Designing a minibinder against a DUF2815 family protein from Bifidobacteriaceae

The target is a DUF2815 family protein from Bifidobacteriaceae, possibly one domain of it.

Target sequence: MADYVMNEPGILDFANGLFQARDDKYSCYILIDKNTPEGQAEAKRIVQAINEAIVEGTTNGGKNQDGTPRPTPLAGVDPNDKEQVKRLSLPLKDGDTDRFTRGEHNGELRKDVYKEFAGHWFMKLTAGNHRMCDEGLIRDKANRPVAQRDVYSGNKVRAKIWFAPWSREGNKGIQARLNALLIVEPGEALYERRDADPFSGFGLPDASAADDADPFSSMGI

Starting binder, which serves as the first reference: DADYYSYSSYRRSGESREILLRGAIILIERILSPATGMSEAEIVKIAEEQLEEMDKLNEALEKQ

The structures and binding outcomes described here are all computed, the outcomes being estimated from predicted interfaces, and none of them has been measured.

1. What happens when an aromatic ring replaces a branched aliphatic side chain in the middle of the binder's first helix, as in I31F? The modelled interaction stays about level, so the reference is unchanged. In the reference, I31 packs against the target's V47 and L92, and its backbone hydrogen-bonds to the target's W121. F31 keeps the backbone bond and the L92 contact but exchanges V47 for L90. Nearby, the binder's R30 loses its hydrogen bonds to the backbone of the target's K86 and L88, while L27 picks up V47. One hydrophobic side chain replaces another here, which probably explains why so little changes overall.

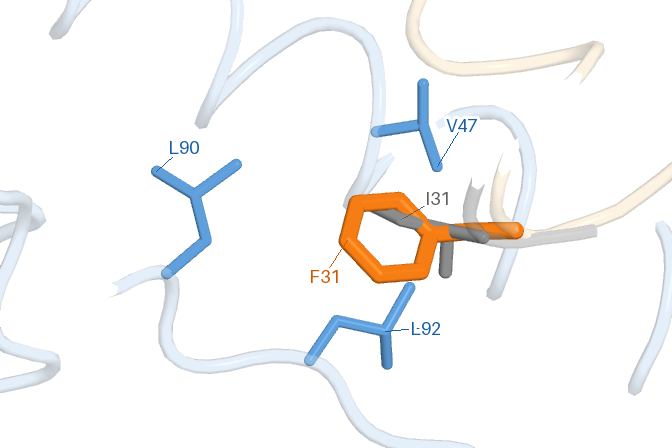
Close-up of I31F, with the old side chain in gray, the new one in orange and the target's V47, L90 and L92 in blue. The close-ups each come from a single predicted structure, whose polar contacts are dashed; some don't hold up in repeat predictions, and the text doesn't count them.

2. One position further along the same helix, can a negative charge stand in for a leucine, as in L32D? The modelled interaction gets far weaker, and the reference stays as it is. L32 lies against the target's A43, K44, V47 and W121, a largely hydrophobic patch with one lysine at its edge. With D32, the prediction no longer settles on a binding arrangement that can be trusted, so there are no new contacts to interpret. The likely reason is that a small charged side chain cannot replace the hydrophobic packing of leucine, even with a lysine close by.

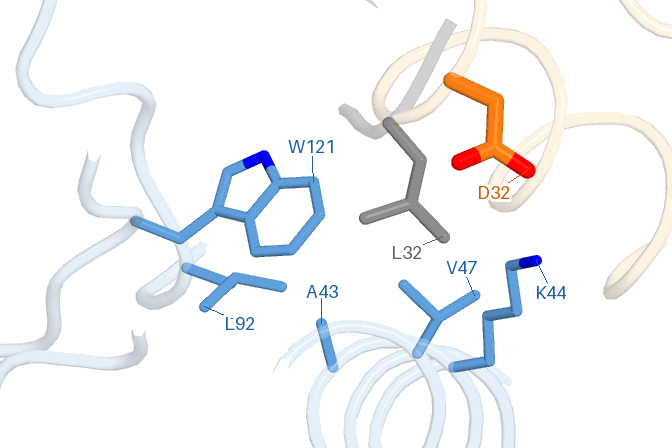
Close-up of L32D, showing the target's A43, K44, V47, L92 and W121 around the mutation.

3. Does the hydroxyl of a tyrosine matter in the loop that begins the binder? Y4F removes it and keeps the ring. The modelled interaction comes out about the same, and the reference is kept. Y4 packs against the target's A2, whereas F4 packs against the target's K63 instead. The aromatic ring finds a neighbor either way, which suggests that this position makes no strict demand for the hydroxyl or for one particular partner.

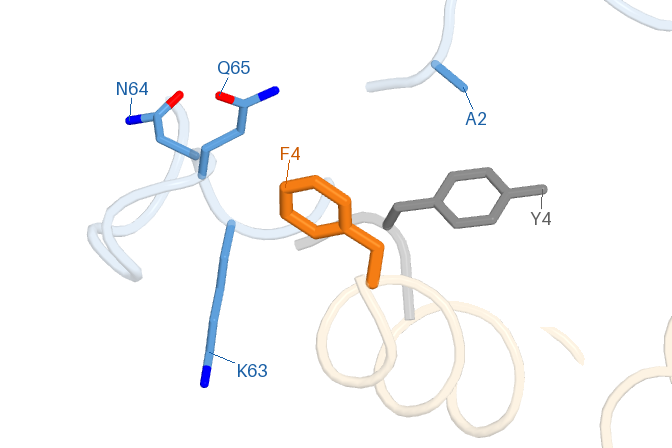
Close-up of Y4F, with the target's A2, K63, N64 and Q65 drawn.

4. Leucine and isoleucine have the same number of atoms but branch at different points. Does that matter at position 27 of the first helix, where the mutation is L27I? It does in the model: the interaction gets weaker, and the reference remains in place. L27 packs against the target's I50, N51 and I54. I27 holds on to I54 and gains V47, but loses I50 and N51. Since size and hydrophobicity barely change, the shape of the side chain is the likelier cause.

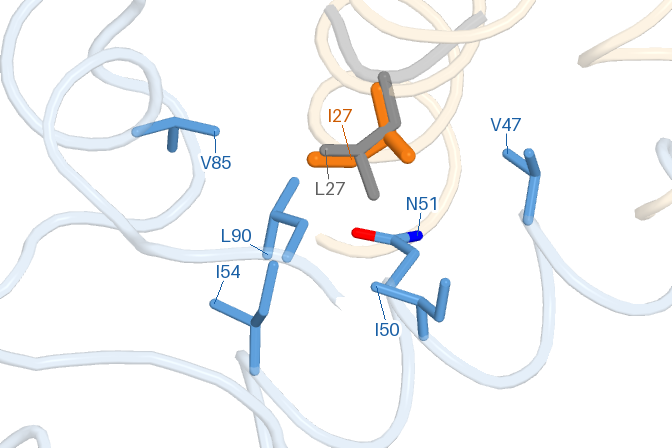
Close-up of L27I, with the target's V47, I50, N51, I54, V85 and L90 drawn.

5. Near the very start of the binder, what does one extra carbon do to an acidic side chain, as in D3E? The modelled interaction is essentially unmoved, and the reference carries on as before. D3 has no lasting contact with the target, and neither does E3. The mutation also preserves the negative charge, so a flat result is unsurprising at a position that seems to take no direct part in the interface.

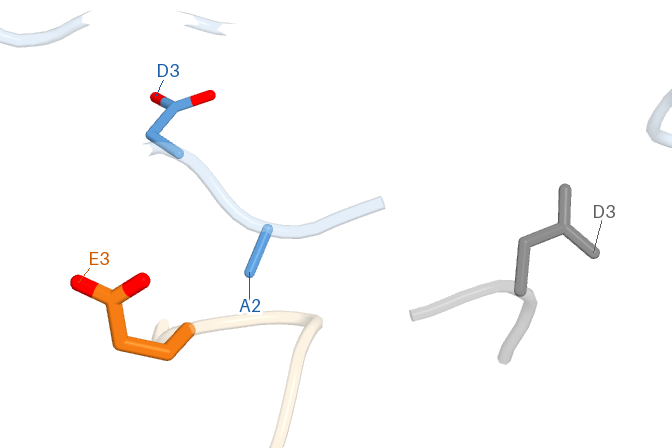
Close-up of D3E, with the old binder laid onto the new pose and the target's A2 and D3 drawn.

6. Back at position 27, how does the site respond to a longer side chain that carries a negative charge, as in L27E? The modelled interaction becomes far weaker, and this variant is set aside. The leucine's partners are the target's I50, N51 and I54, two of them purely hydrophobic. With E27, the model gives no dependable placement of the binder, so the new side chain's contacts cannot be read. Placing a charge against this hydrophobic surface is the probable problem.

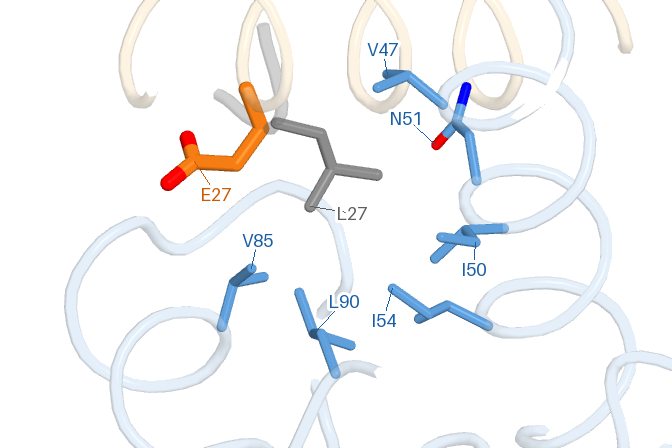
Close-up of L27E, with the variant laid onto the earlier design's pose and the target's V47, I50, N51, I54, V85 and L90 drawn.

7. The second helix reaches the target's K44 through an isoleucine. What if that residue becomes the smaller, more polar threonine, as in I46T? The modelled interaction gets stronger, and the I46T variant becomes the new reference. The listed contact is the same before and after: I46 packs against K44, and so does T46. Elsewhere, the binder's R30 loses a hydrogen bond to the backbone of the target's K86, which would not be expected to help. The contacts therefore do not explain the gain. A polar side chain may simply suit a position beside a charged lysine better.

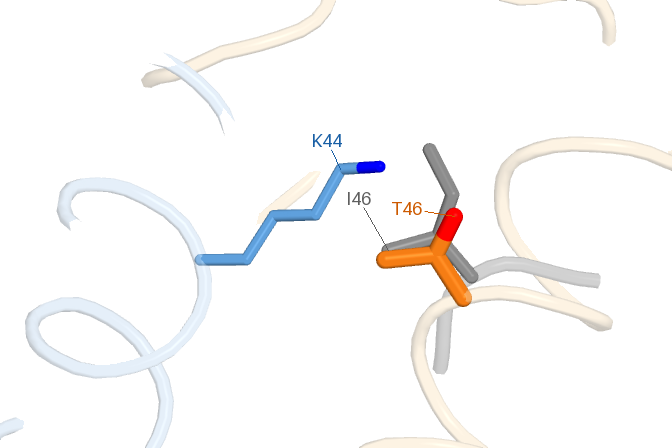
Close-up of I46T beside the target's K44.

8. With T46 now in the reference, can position 27 manage with a small polar side chain, as in L27S? The modelled interaction gets far weaker, and the reference holds. L27 packs against the target's V47, I50, N51 and I54. S27 loses I50 altogether and makes only slight contact with the other three. The surroundings shift too: the binder's R30 regains a hydrogen bond to the backbone of K86 and I31 adds L90, but the backbone bond from I31 to W121 disappears. Serine is probably too small and too polar to fill the space that leucine occupies.

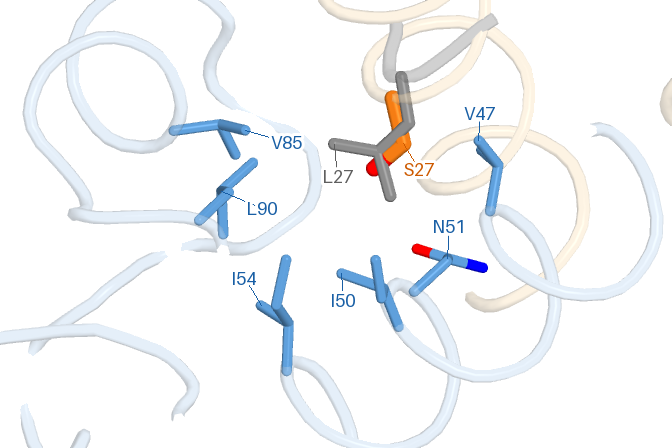
Close-up of L27S, with the target's V47, I50, N51, I54, V85 and L90 drawn.

9. Late in the second helix, L57 has no lasting contact with the target. What does a long, positively charged side chain do there, as in L57R? The modelled interaction gets far stronger, and this variant, which also carries I46T, becomes the reference. R57 forms a salt bridge with the target's E52, where the leucine had no partner. In the binder's first loop, Y10 also gains packing against the target's T59. The new pairing of opposite charges is the most likely source of the improvement.

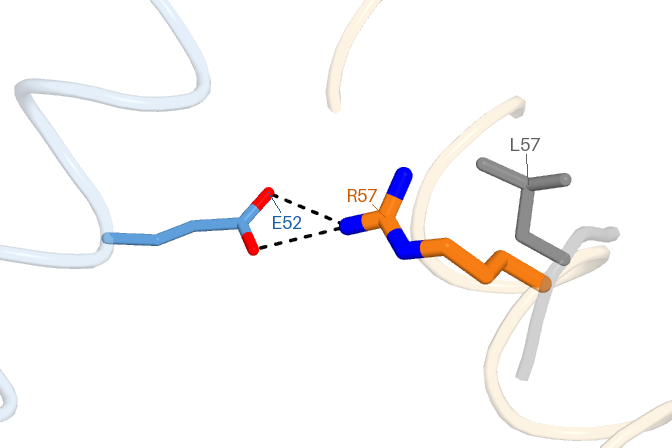
Close-up of L57R, with the target's E52 drawn.

10. Near the start of the first helix, L20 touches the target through both its backbone and its side chain. Is the backbone contact enough if the side chain becomes a polar amide, as in L20N? The modelled interaction weakens greatly, and the reference does not change. The backbone hydrogen bond to the target's N51 survives, but the side chain's packing against N51, E52 and V55 is gone. The binder's Y10 also loses T59. Asparagine is smaller and more polar than leucine, so lost hydrophobic packing is the likely cause.

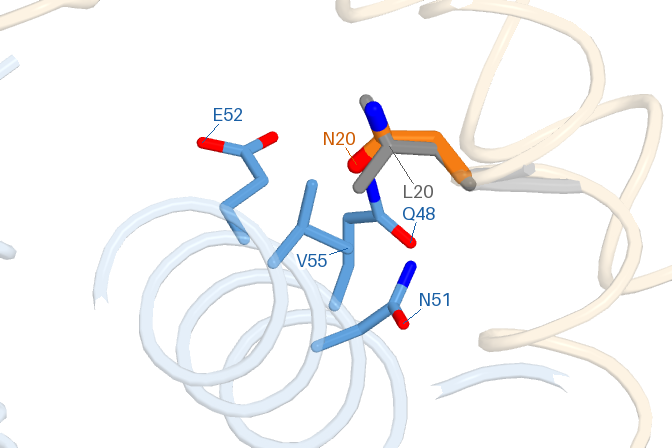
Close-up of L20N, with the target's Q48, N51, E52 and V55 drawn.

11. Can another tyrosine in the first loop give up its hydroxyl, as in Y7F? It can, with the modelled interaction about equal to before, and the reference stands. In this reference Y7 packs against the target's M1, while F7 moves to the target's W162. The binder's Y10 loses its packing against T59 as well. Because the aromatic ring is retained and finds another hydrophobic partner, the exchange appears to cost little.

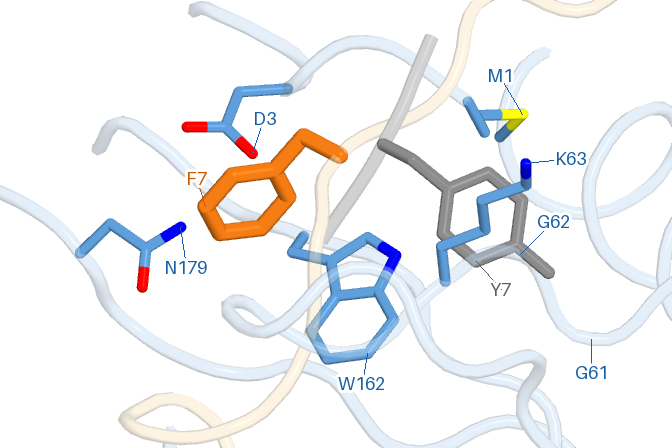
Close-up of Y7F, with the target's M1, D3, G61, G62, K63, W162 and N179 drawn.

12. In the first helix, does it matter which positively charged side chain faces the target's N80? R22K is the test. The modelled interaction barely differs, and the reference is retained. R22 packs against N80, and K22 does the same. The one listed loss is the packing of the binder's Y10 against T59. Both side chains are long and positively charged, which fits with their being interchangeable here.

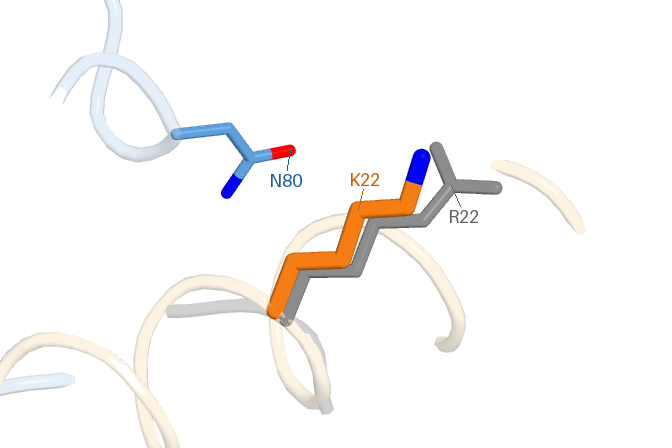
Close-up of R22K beside the target's N80.

13. What if a loop tyrosine is replaced by an acidic residue, as in Y5E? The modelled interaction again ends up about where it was, and the reference stays put. Y5 only grazes the target's G62 and W162, and E5 has no lasting contact at all. Y10's packing against T59 is lost here too. With so little contact to give up, position 5 probably contributes little to the interface.

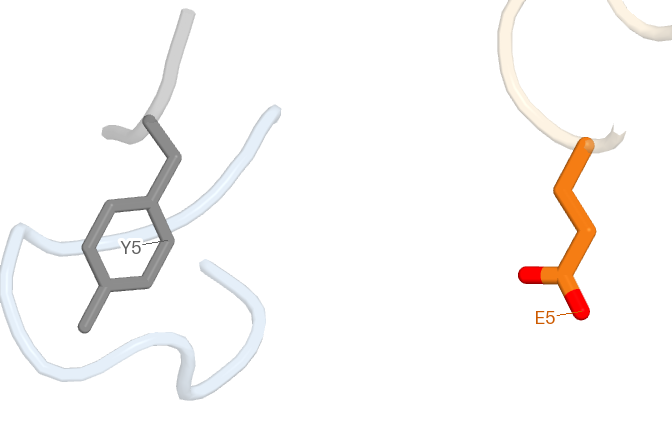
Close-up of Y5E, with the old binder laid onto the new pose and no target residue close enough to be drawn.

14. In the second helix, can a flexible methionine be swapped for a branched isoleucine, as in M54I? The modelled interaction gets weaker, and the reference is kept. The contacts do not show why. M54 packs against the target's E52, and I54 keeps that contact while adding Q48. The binder's Q50 even gains a hydrogen bond to the backbone of K44. Y10 does lose its packing against T59, but the same loss accompanies variants that hold level, so it is a poor explanation by itself.

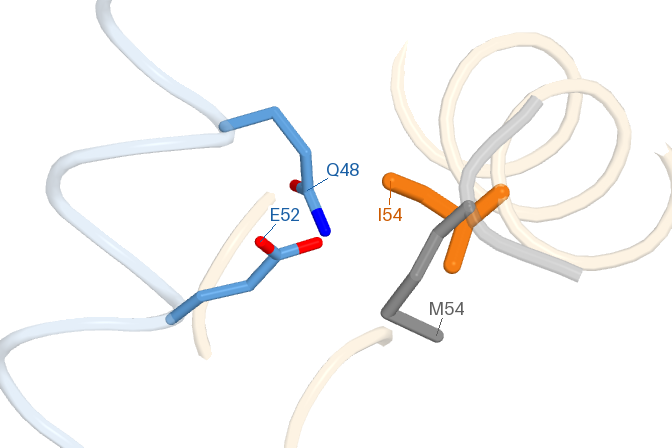
Close-up of M54I, with the target's Q48 and E52 drawn.

15. Position 31 has already been tried with phenylalanine. What about the still larger tryptophan, as in I31W? The modelled interaction gets weaker, and the reference is not replaced. On paper W31 gains contacts: it keeps V47, L92 and the backbone bond to W121, adds I50 and L90, and hydrogen-bonds to the backbone of L92. Yet the binder's R30 loses its packing against K86, and T36 loses W121. The extra bulk may disturb the neighboring contacts more than it repays.

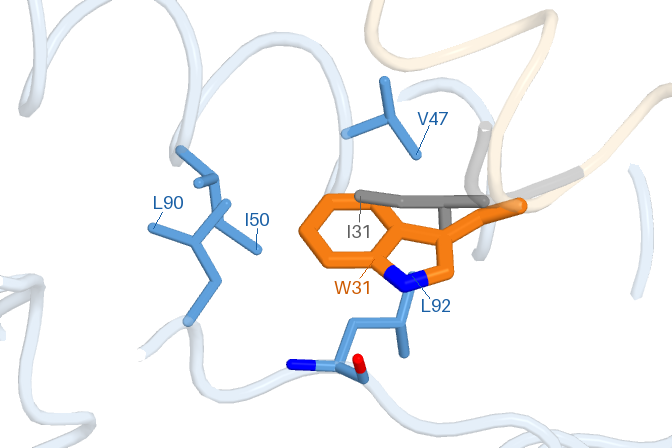
Close-up of I31W, with the target's V47, I50, L90 and L92 drawn.

16. Y10 both packs and hydrogen-bonds in the current reference. How much rests on its hydroxyl, which Y10F removes? Little, by this estimate: the modelled interaction is about the same, and the reference remains. Y10 packs against the target's E56 and T59 and hydrogen-bonds to T59. F10 loses all of that and packs against V55 instead, while the binder's R30 gains a hydrogen bond to the backbone of K86. The new hydrophobic contact may make up for the lost polar one.

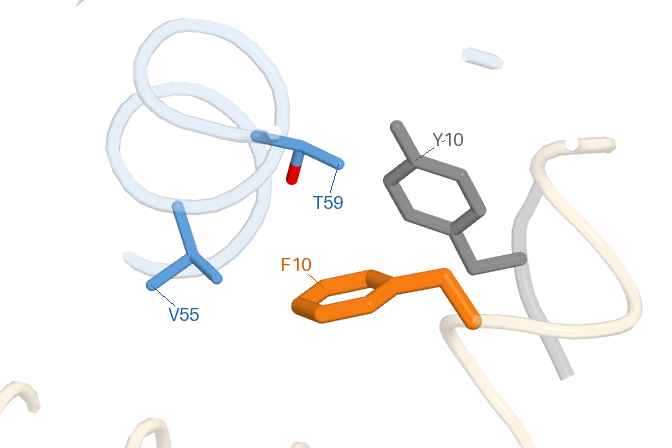
Close-up of Y10F, with the old binder laid onto the new pose and the target's V55 and T59 drawn.

The best design overall is the variant that carries both I46T and L57R, and its modelled interaction is far stronger than that of the starting binder.

Final binder sequence: DADYYSYSSYRRSGESREILLRGAIILIERILSPATGMSEAEIVKTAEEQLEEMDKRNEALEKQ

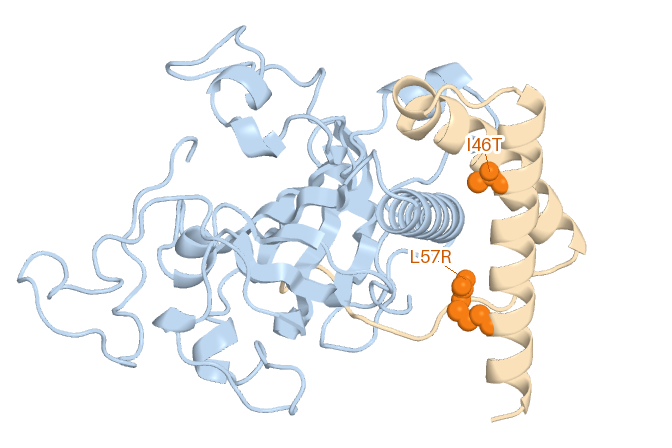
The whole final complex, with the target in pale blue, the binder in pale orange and the side chains that differ from the start as orange spheres.

What does this target want from a binder? The predictions favor a first helix that sets hydrophobic side chains against the target's own hydrophobic surface. Leucine is the best residue tried at positions 20, 27 and 32. Position 27 is the most thoroughly tested: isoleucine weakens the modelled interaction, and serine and glutamate weaken it far more. Position 31 accepts isoleucine or phenylalanine, but tryptophan appears to be too much.

On the second helix, the predictions favor an arginine at position 57, facing the target's E52, and a threonine at position 46, beside K44, though the reason for the threonine's benefit is unclear. Methionine is preferred to isoleucine at position 54, also without a clear reason. In the first loop, phenylalanine does about as well as tyrosine at positions 4, 7 and 10, and positions 3 and 5 tolerate the changes tried. Position 22 takes either arginine or lysine.

The changes to avoid are polar or acidic side chains at the leucine positions of the first helix. A longer list of contacts is also no guarantee of stronger predicted binding, as M54I and I31W both show.